Client: The target is a putative pre-16S rRNA nuclease from Candidatus Uhrbacteria.

Target sequence: MKLLGIDYGEKHIGLALGETEVGMAAPWKTVENRDEIIGTVSEEEVGMIVVGLPLTLKGEEGPQAQEVRGFVEDLKKKITVPIETIDERLTSQLADRFAAAYGHQFDRDAVSAAAILQTFLDRKKV

Starting minibinder: MSAEERRELRIRRIAELVRKQLPKEKAEKFIPLVDVAANEEVLNKVLEEAEKGSKKMIDRVLKLL

Predicted starting complex, target first:
């Protein structure tokens, strides 16, 4: 099953693709318009979306997490695939590794999306 | 040998095999992703496929790239 990883931001939205049978994610691209995500889900036959949730250090939902929640709710109105969130505090080591390998090729948002999606894949067990 | 050294040897062996099996451009995209993203179970599956000359899993990874 193909997965789409998302690092949501107001100006830039990072995207990653992953595959559950492989258990791997890769940086894909950065988009500026959430409508591009809707087309992408259909065109790539995405079966699930994983969105990073930027919790505070105390594990609380601040303004950034509320923006992500709003984005997720808006996205649910237009697509039918499952959408899950993952705590972005869990992704820092993978984000560093993806940035070291891919930071010259991809924007930071796409690198972060890969780390988000890879963390989800590693935690769901094969 | 440490767990990290054993991981590095498997990645080196995968790189050696895929460079023989794939066009250079695809091999050089595939190898870094395995190094960054593959957990121990995935790494062992990739190595097993590469040793057998099977490309099912490798082709799925390349579709992400």
């Amino acid at each position: 099953m193909k997965l789409l990883g998302i690092d949501y931001g107001e100006k830039h939205i990072g995207l990653a693709l992953g595959e559950t049978e492989v258990g791997m994610a890769a940086p894909w691209k950065t988009v500026e318009n959430r409508d591009e995500i809707i087309g992408t889900v259909s065109e790539e036959e995405v079966g699930m979306i994983v969105v990073g949730l930027p919790l505070t250090l105390k594990g609380e939902e601040g303004p950034q997490a509320q923006e992500v929640r709003g984005f997720v709710e808006d996205l649910k109105k237009k697509i039918t695939v499952p959408i899950e969130t993952i705590d972005e505090r869990l992704t820092s080591q993978l984000a560093d590794r993806f940035a070291a390998a891919y930071g010259h090729q991809f924007d930071r948002d796409a690198v972060s999306a890969a780390a988000i999606l890879q963390t989800f894949l590693d935690r769901k067990k094969v | 040998m440490s767990a990290e050294e054993r991981r590095e040897l498997r990645i080196r062996r995968i790189a050696e095999l895929v460079r023989k099996q794939l066009p250079k451009e695809k091999a050089e995209k595939f190898i870094p992703l395995v190094d960054v993203a593959a957990n121990e179970e995935v790494l062992n599956k990739v190595l097993e496929e590469a040793e057998k000359g099977s490309k099912k899993m490798i082709d799925r990874v390349l579709k992400l790239l």

Consultant: Every structure and binding outcome here is a computed prediction rather than a measurement.

Client: Is the E48K design predicted to bind the target more strongly?

Consultant: No, it appears comparable, so the start remains the parent sequence. Neither glutamate nor lysine at this site in the binder's third helix makes steady contact with the target, which probably explains why reversing the charge matters little.

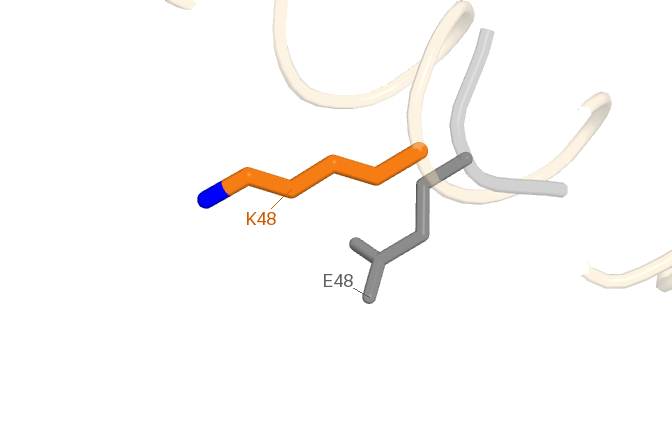
Close-up of E48K, with the old side chain gray and the new one orange; target residues, otherwise blue, are too distant to be drawn. Here and below, any dashes link polar atoms that lie close in one sampled model; the text goes by what most predictions agree on, which may be fewer bonds.

Client: Does the A38S design hold on to the target more tightly?

Consultant: Seemingly not; its predicted grip loosens greatly. In this binder loop, alanine and serine both just graze the target's Met24. Elsewhere, binder Val36 loses its backbone hydrogen bond to target Arg97, and binder Leu64 leaves target Glu19. The hydroxyl may disturb the loop's shape.

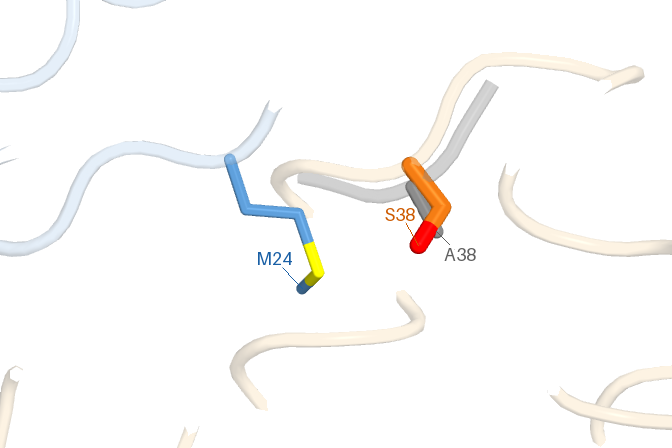
A38S beside target Met24.

Client: Sort V36W into one of three bins: stronger binder, weaker binder, or no change.

Consultant: A much weaker binder, by prediction. Val36, in the binder's second helix, rests against target Arg97 and Phe98. Tryptophan keeps Phe98 and reaches target Leu94, Ala114 and Ala115, but gives up Arg97. Binder Ala37 also loses its backbone hydrogen bond to target Gln118, suggesting that the large ring displaces the helix.

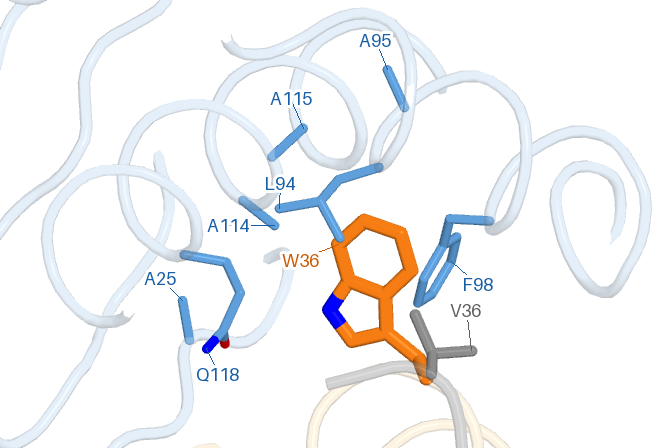
V36W with target residues including Leu94, Phe98, Ala114 and Ala115.

Client: Is A37I predicted to strengthen binding?

Consultant: No, it appears to bind more weakly. At the end of the second helix, isoleucine lies against target Met24 and Gln118 as alanine does, but the backbone hydrogen bond to Gln118 disappears. The branched side chain may hold the backbone too far away.

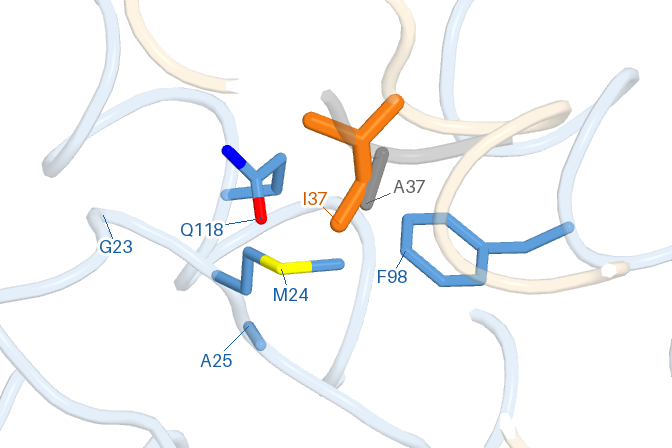
A37I near target Met24, Phe98 and Gln118.

Client: Does L33K give a tighter hold?

Consultant: Seemingly not; the modelled hold is far looser. Leu33, in the binder's second helix, nestles against target Met24, Ala26 and Tyr102, with a backbone hydrogen bond to the tyrosine. Lysine only brushes Met24 and Tyr102. A charged tip probably suits this greasy patch poorly.

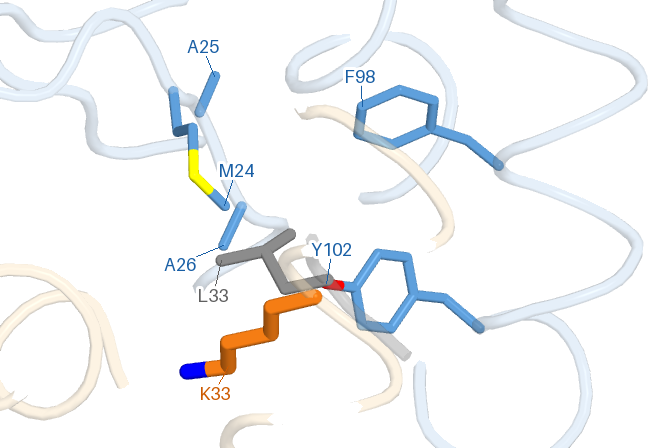
L33K near target Met24, Ala26 and Tyr102.

Client: Which bin takes V36S with N44E: stronger, weaker or unchanged?

Consultant: Weaker, as computed. Binder Ser36 keeps the backbone bond to target Arg97 and the contact with target Phe98, but loses valine's packing against the arginine. Position 44, in the third helix, has no steady target contact either way. Less nonpolar surface at 36 is a plausible cause, though the two mutations aren't separated.

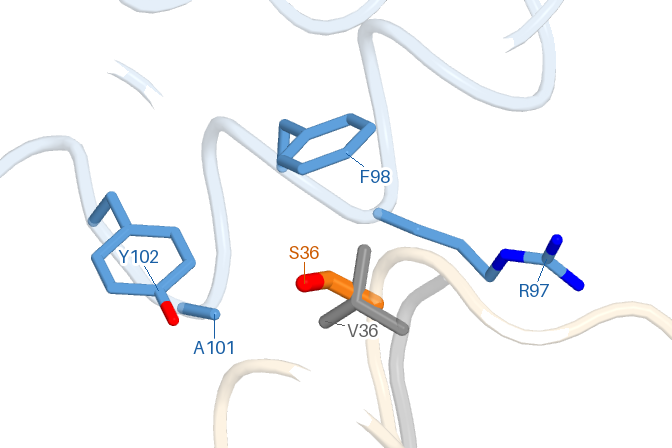
V36S with target Arg97, Phe98, Ala101 and Tyr102.

Client: Is the design with L33F and E41K predicted to bind more strongly?

Consultant: No, it appears comparable, and the parent sequence stays. Binder Phe33 keeps target Met24 and Ala26 and trades Tyr102 for Ala25, so another large hydrophobic group seems acceptable. Position 41, in the third helix, has no lasting target contact before or after. Binder Leu64 leaves target Glu19 here too, so that loss alone is unlikely to explain A38S.

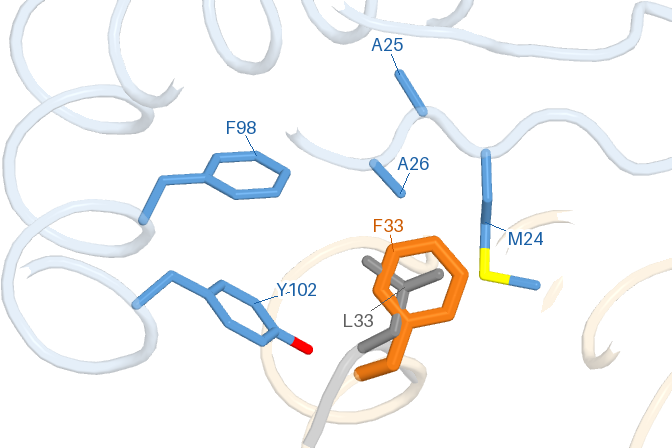
L33F near target Met24, Ala25, Ala26 and Tyr102.

Client: Do V36W and A37F together tighten the grip?

Consultant: Seemingly not; the predicted grip loosens. Binder Trp36 meets target Leu94, Arg97, Phe98 and Tyr102 but lacks the backbone bond to Arg97. Binder Phe37 keeps its bond to target Gln118 and swaps Met24 for Pro27, Phe98, Ala114 and Ala115. Meanwhile, binder Leu33 comes off target Met24 and Tyr102. The rings seem to find new partners by shifting the helix.

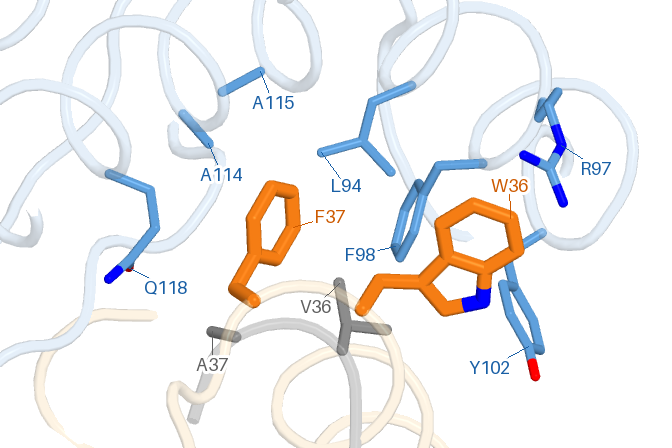
V36W and A37F among target residues including Arg97, Phe98, Tyr102 and Gln118.

Client: How would you sort A38L: stronger, weaker or no change?

Consultant: Far weaker, by prediction. Binder Ala38 only skims target Met24, and with leucine the complex has no reliable arrangement from which to read contacts. The loop may lack room for a larger side chain.

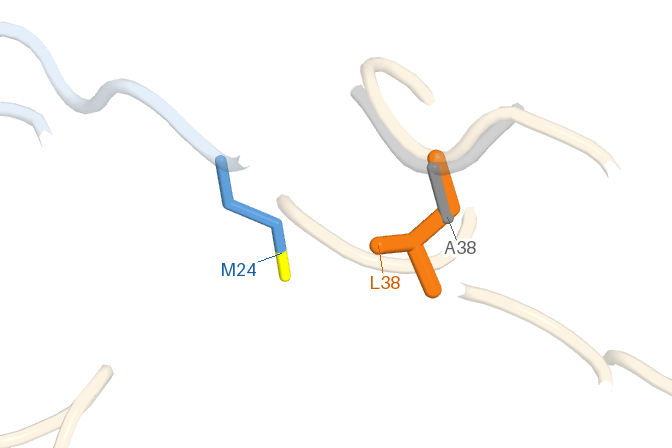
A38L beside target Met24.

Client: Is V36Y expected to bind more strongly?

Consultant: No, it appears to bind far more weakly. Tyrosine touches target Arg97 and Phe98, as valine does, and adds Ala101. However, the backbone bonds from binder positions 36 and 37 to target Arg97 and Gln118 both vanish. As with tryptophan, the ring probably prevents a close approach.

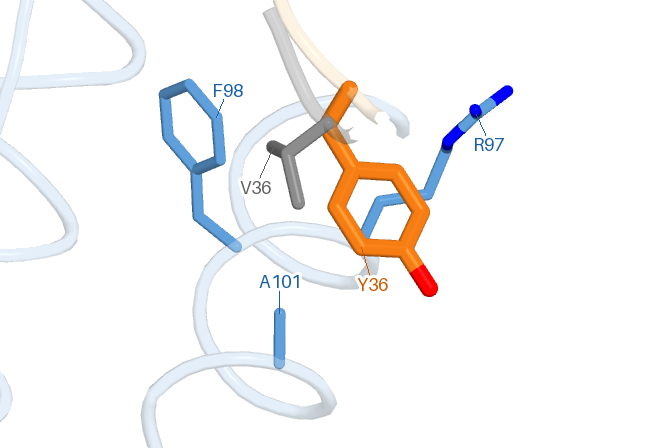
V36Y with target Arg97, Phe98 and Ala101.

Client: Does the A38M design hold on more tightly?

Consultant: Seemingly not; its computed hold is much looser. Alanine's faint touch on target Met24 gives way to a complex too uncertain to interpret. Polar serine, branched leucine and flexible methionine all fare badly in this loop, which suggests a size limit.

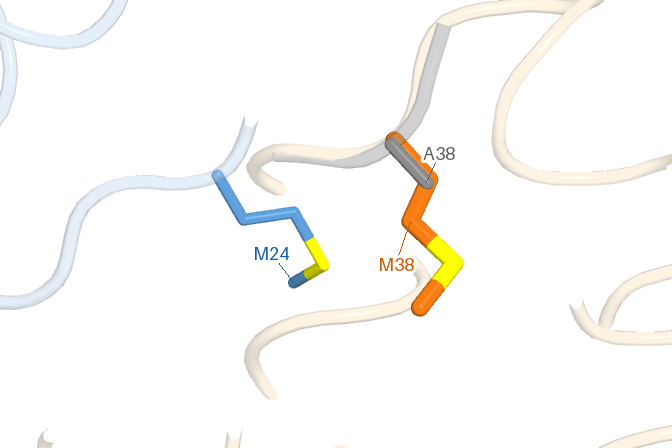
A38M beside target Met24.

Client: Sort V34A with V36N: stronger binder, weaker binder or no change.

Consultant: A much weaker binder is predicted. In the parent sequence's second helix, Val34 leans on target Met24, and Val36 on target Arg97 and Phe98. This design has no dependable placement. Both mutations remove hydrophobic surface, a likely cost, but neither can be singled out.

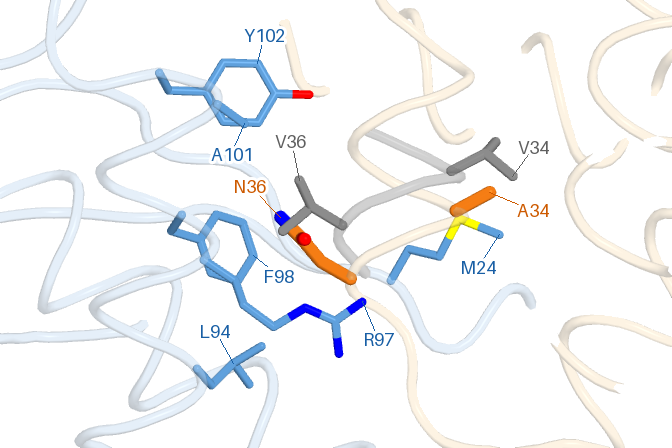
V34A and V36N near target Met24, Arg97 and Phe98.

Client: Is L33I with E41N predicted to bind more strongly?

Consultant: No, it appears far weaker. Binder Ile33 retains only target Met24, losing Ala26 and Tyr102, while position 41 still has no steady partner. Binder Val36 and Val61 stop packing against target Arg97 and Met24, respectively. Isoleucine branches nearer the backbone than leucine and may fit poorly, although E41N could contribute.

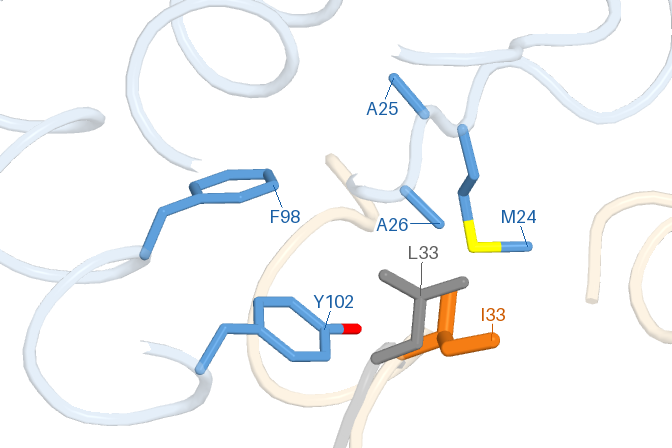
L33I near target Met24, Ala26 and Tyr102.

Client: Does the P32E design hold on to the target more tightly?

Consultant: Seemingly yes; its predicted grip tightens, and it becomes the parent sequence. Pro32, in the binder's second helix, hardly reaches target Tyr102. Glutamate settles against that ring, and binder Val36 now meets it too. Glutamate's methylene groups may supply the packing surface, and removing proline may also relax the helix.

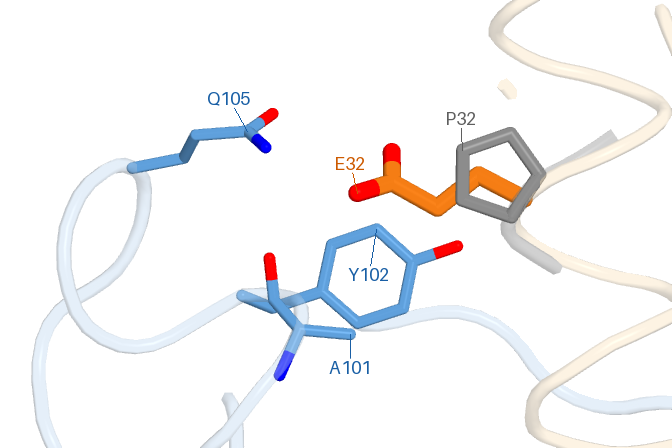
P32E with target Ala101, Tyr102 and Gln105.

Client: Into which bin does adding A50L and R60L fall: stronger, weaker or unchanged?

Consultant: Stronger, by prediction, so both join P32E in the parent sequence. Arg60, in the binder's fourth helix, forms salt bridges with target Glu19 and Glu21 and touches Val22. Leucine lies against all three instead. Target Glu21 gains a salt bridge with binder Lys56, and its backbone takes a hydrogen bond from binder Lys45, though binder Leu33 stops packing against target Tyr102. Leucine may supply a snug nonpolar fit while the lysines meet the polar needs. Position 50, in the third helix, has no steady target contact either way, but could affect the fold, so the credit belongs to the pair.

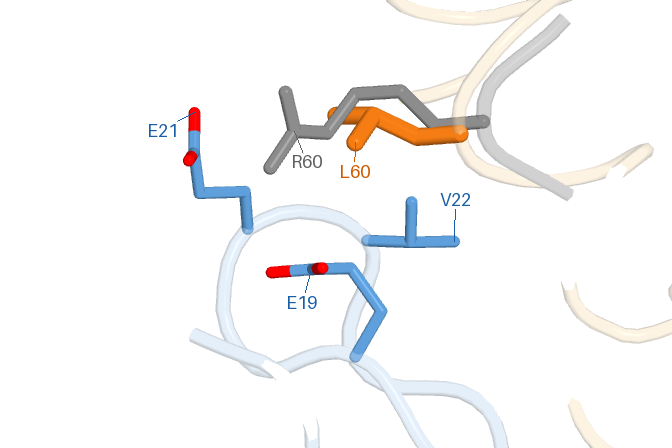
R60L with target Glu19, Glu21 and Val22.

Client: Is A37M predicted to bind more strongly than this parent sequence?

Consultant: No, it appears to bind much more weakly. Methionine reaches target Ala25 and Phe98 but forfeits alanine's contact with Met24 and backbone bond to Gln118. Binder Val36 also stops resting on target Arg97. Again, position 37 seems too cramped for extra bulk.

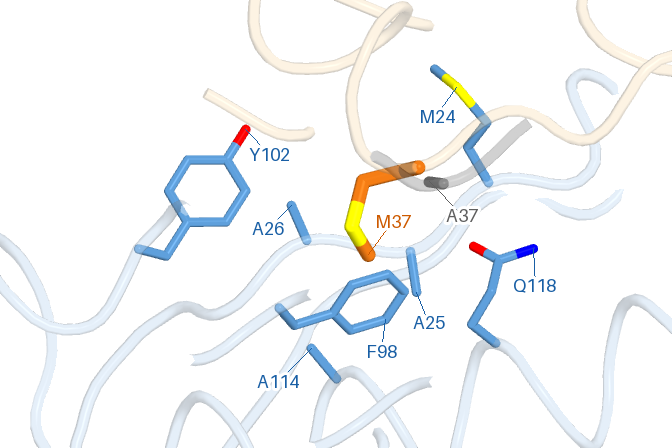
A37M near target Met24, Ala25, Phe98 and Gln118.

Client: Does L33M with A38G grip more tightly?

Consultant: Seemingly not; the modelled grip loosens sharply. Binder Met33 keeps target Met24 but loses Ala26, while Gly38, like alanine, scarcely meets Met24. Packing also lapses between binder Glu32 and target Tyr102, and between binder Val36 and target Arg97. Methionine may fill the patch less well, or glycine may slacken the loop; this design can't distinguish them.

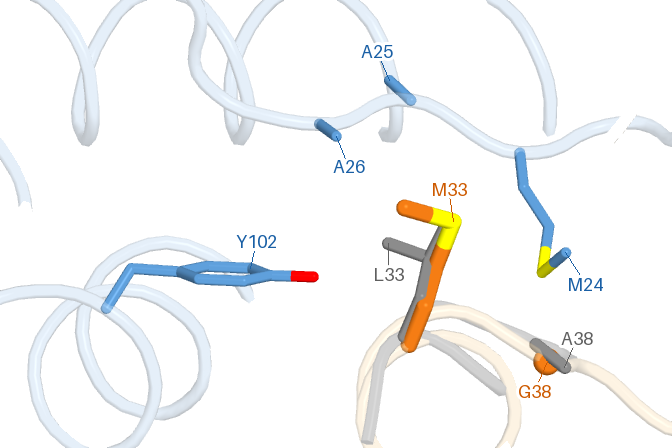
L33M and A38G with target Met24, Ala25, Ala26 and Tyr102.

Client: Which design is best overall?

Consultant: The one carrying P32E, A50L and R60L. It is predicted to bind far better than the start, with a confidently modelled interface.

Final sequence: MSAEERRELRIRRIAELVRKQLPKEKAEKFIELVDVAANEEVLNKVLEELEKGSKKMIDLVLKLL

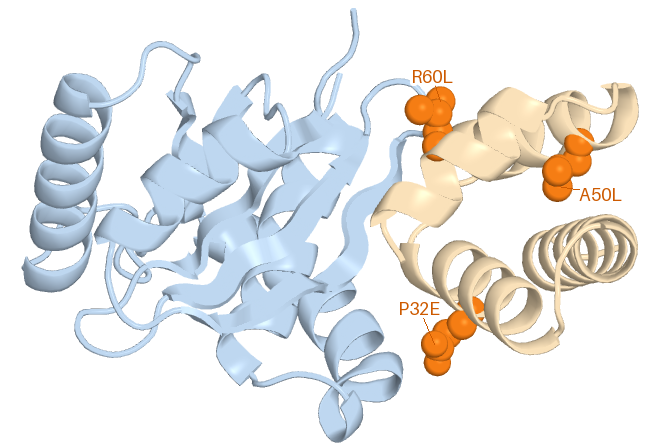
The whole final complex, with the target pale blue, the binder pale orange and the side chains changed by P32E, A50L and R60L as orange spheres.

Client: What does this target want from a binder?

Consultant: The predictions favor hydrophobic cover for target Val22 and Met24, supplied by binder Leu33, Val34, Ala37, Val42, Met57, Leu60, Val61 and Leu64. Position 33 suits leucine, with phenylalanine apparently tolerated. They also favor compact residues where the second helix ends: valine at 36 against target Arg97 and Phe98, and alanine at 37 and 38, with the backbone bonds to target Arg97 and Gln118 intact.

Around that core, the favored design sets binder Glu32 against target Tyr102, bonds binder Asn39 to target Asp122, and offers binder Lys45 and Lys56 to target Glu21. Leucine is preferred to arginine at 60, at least alongside Leu50.

The predictions argue against aromatic rings at 36, larger side chains at 37 or 38, and lysine at 33. Serine or asparagine at 36, isoleucine or methionine at 33, alanine at 34 and glycine at 38 also look risky, though each appears only in paired mutations. On this surface, extra contacts from bulky groups seem not to repay a disturbed backbone fit.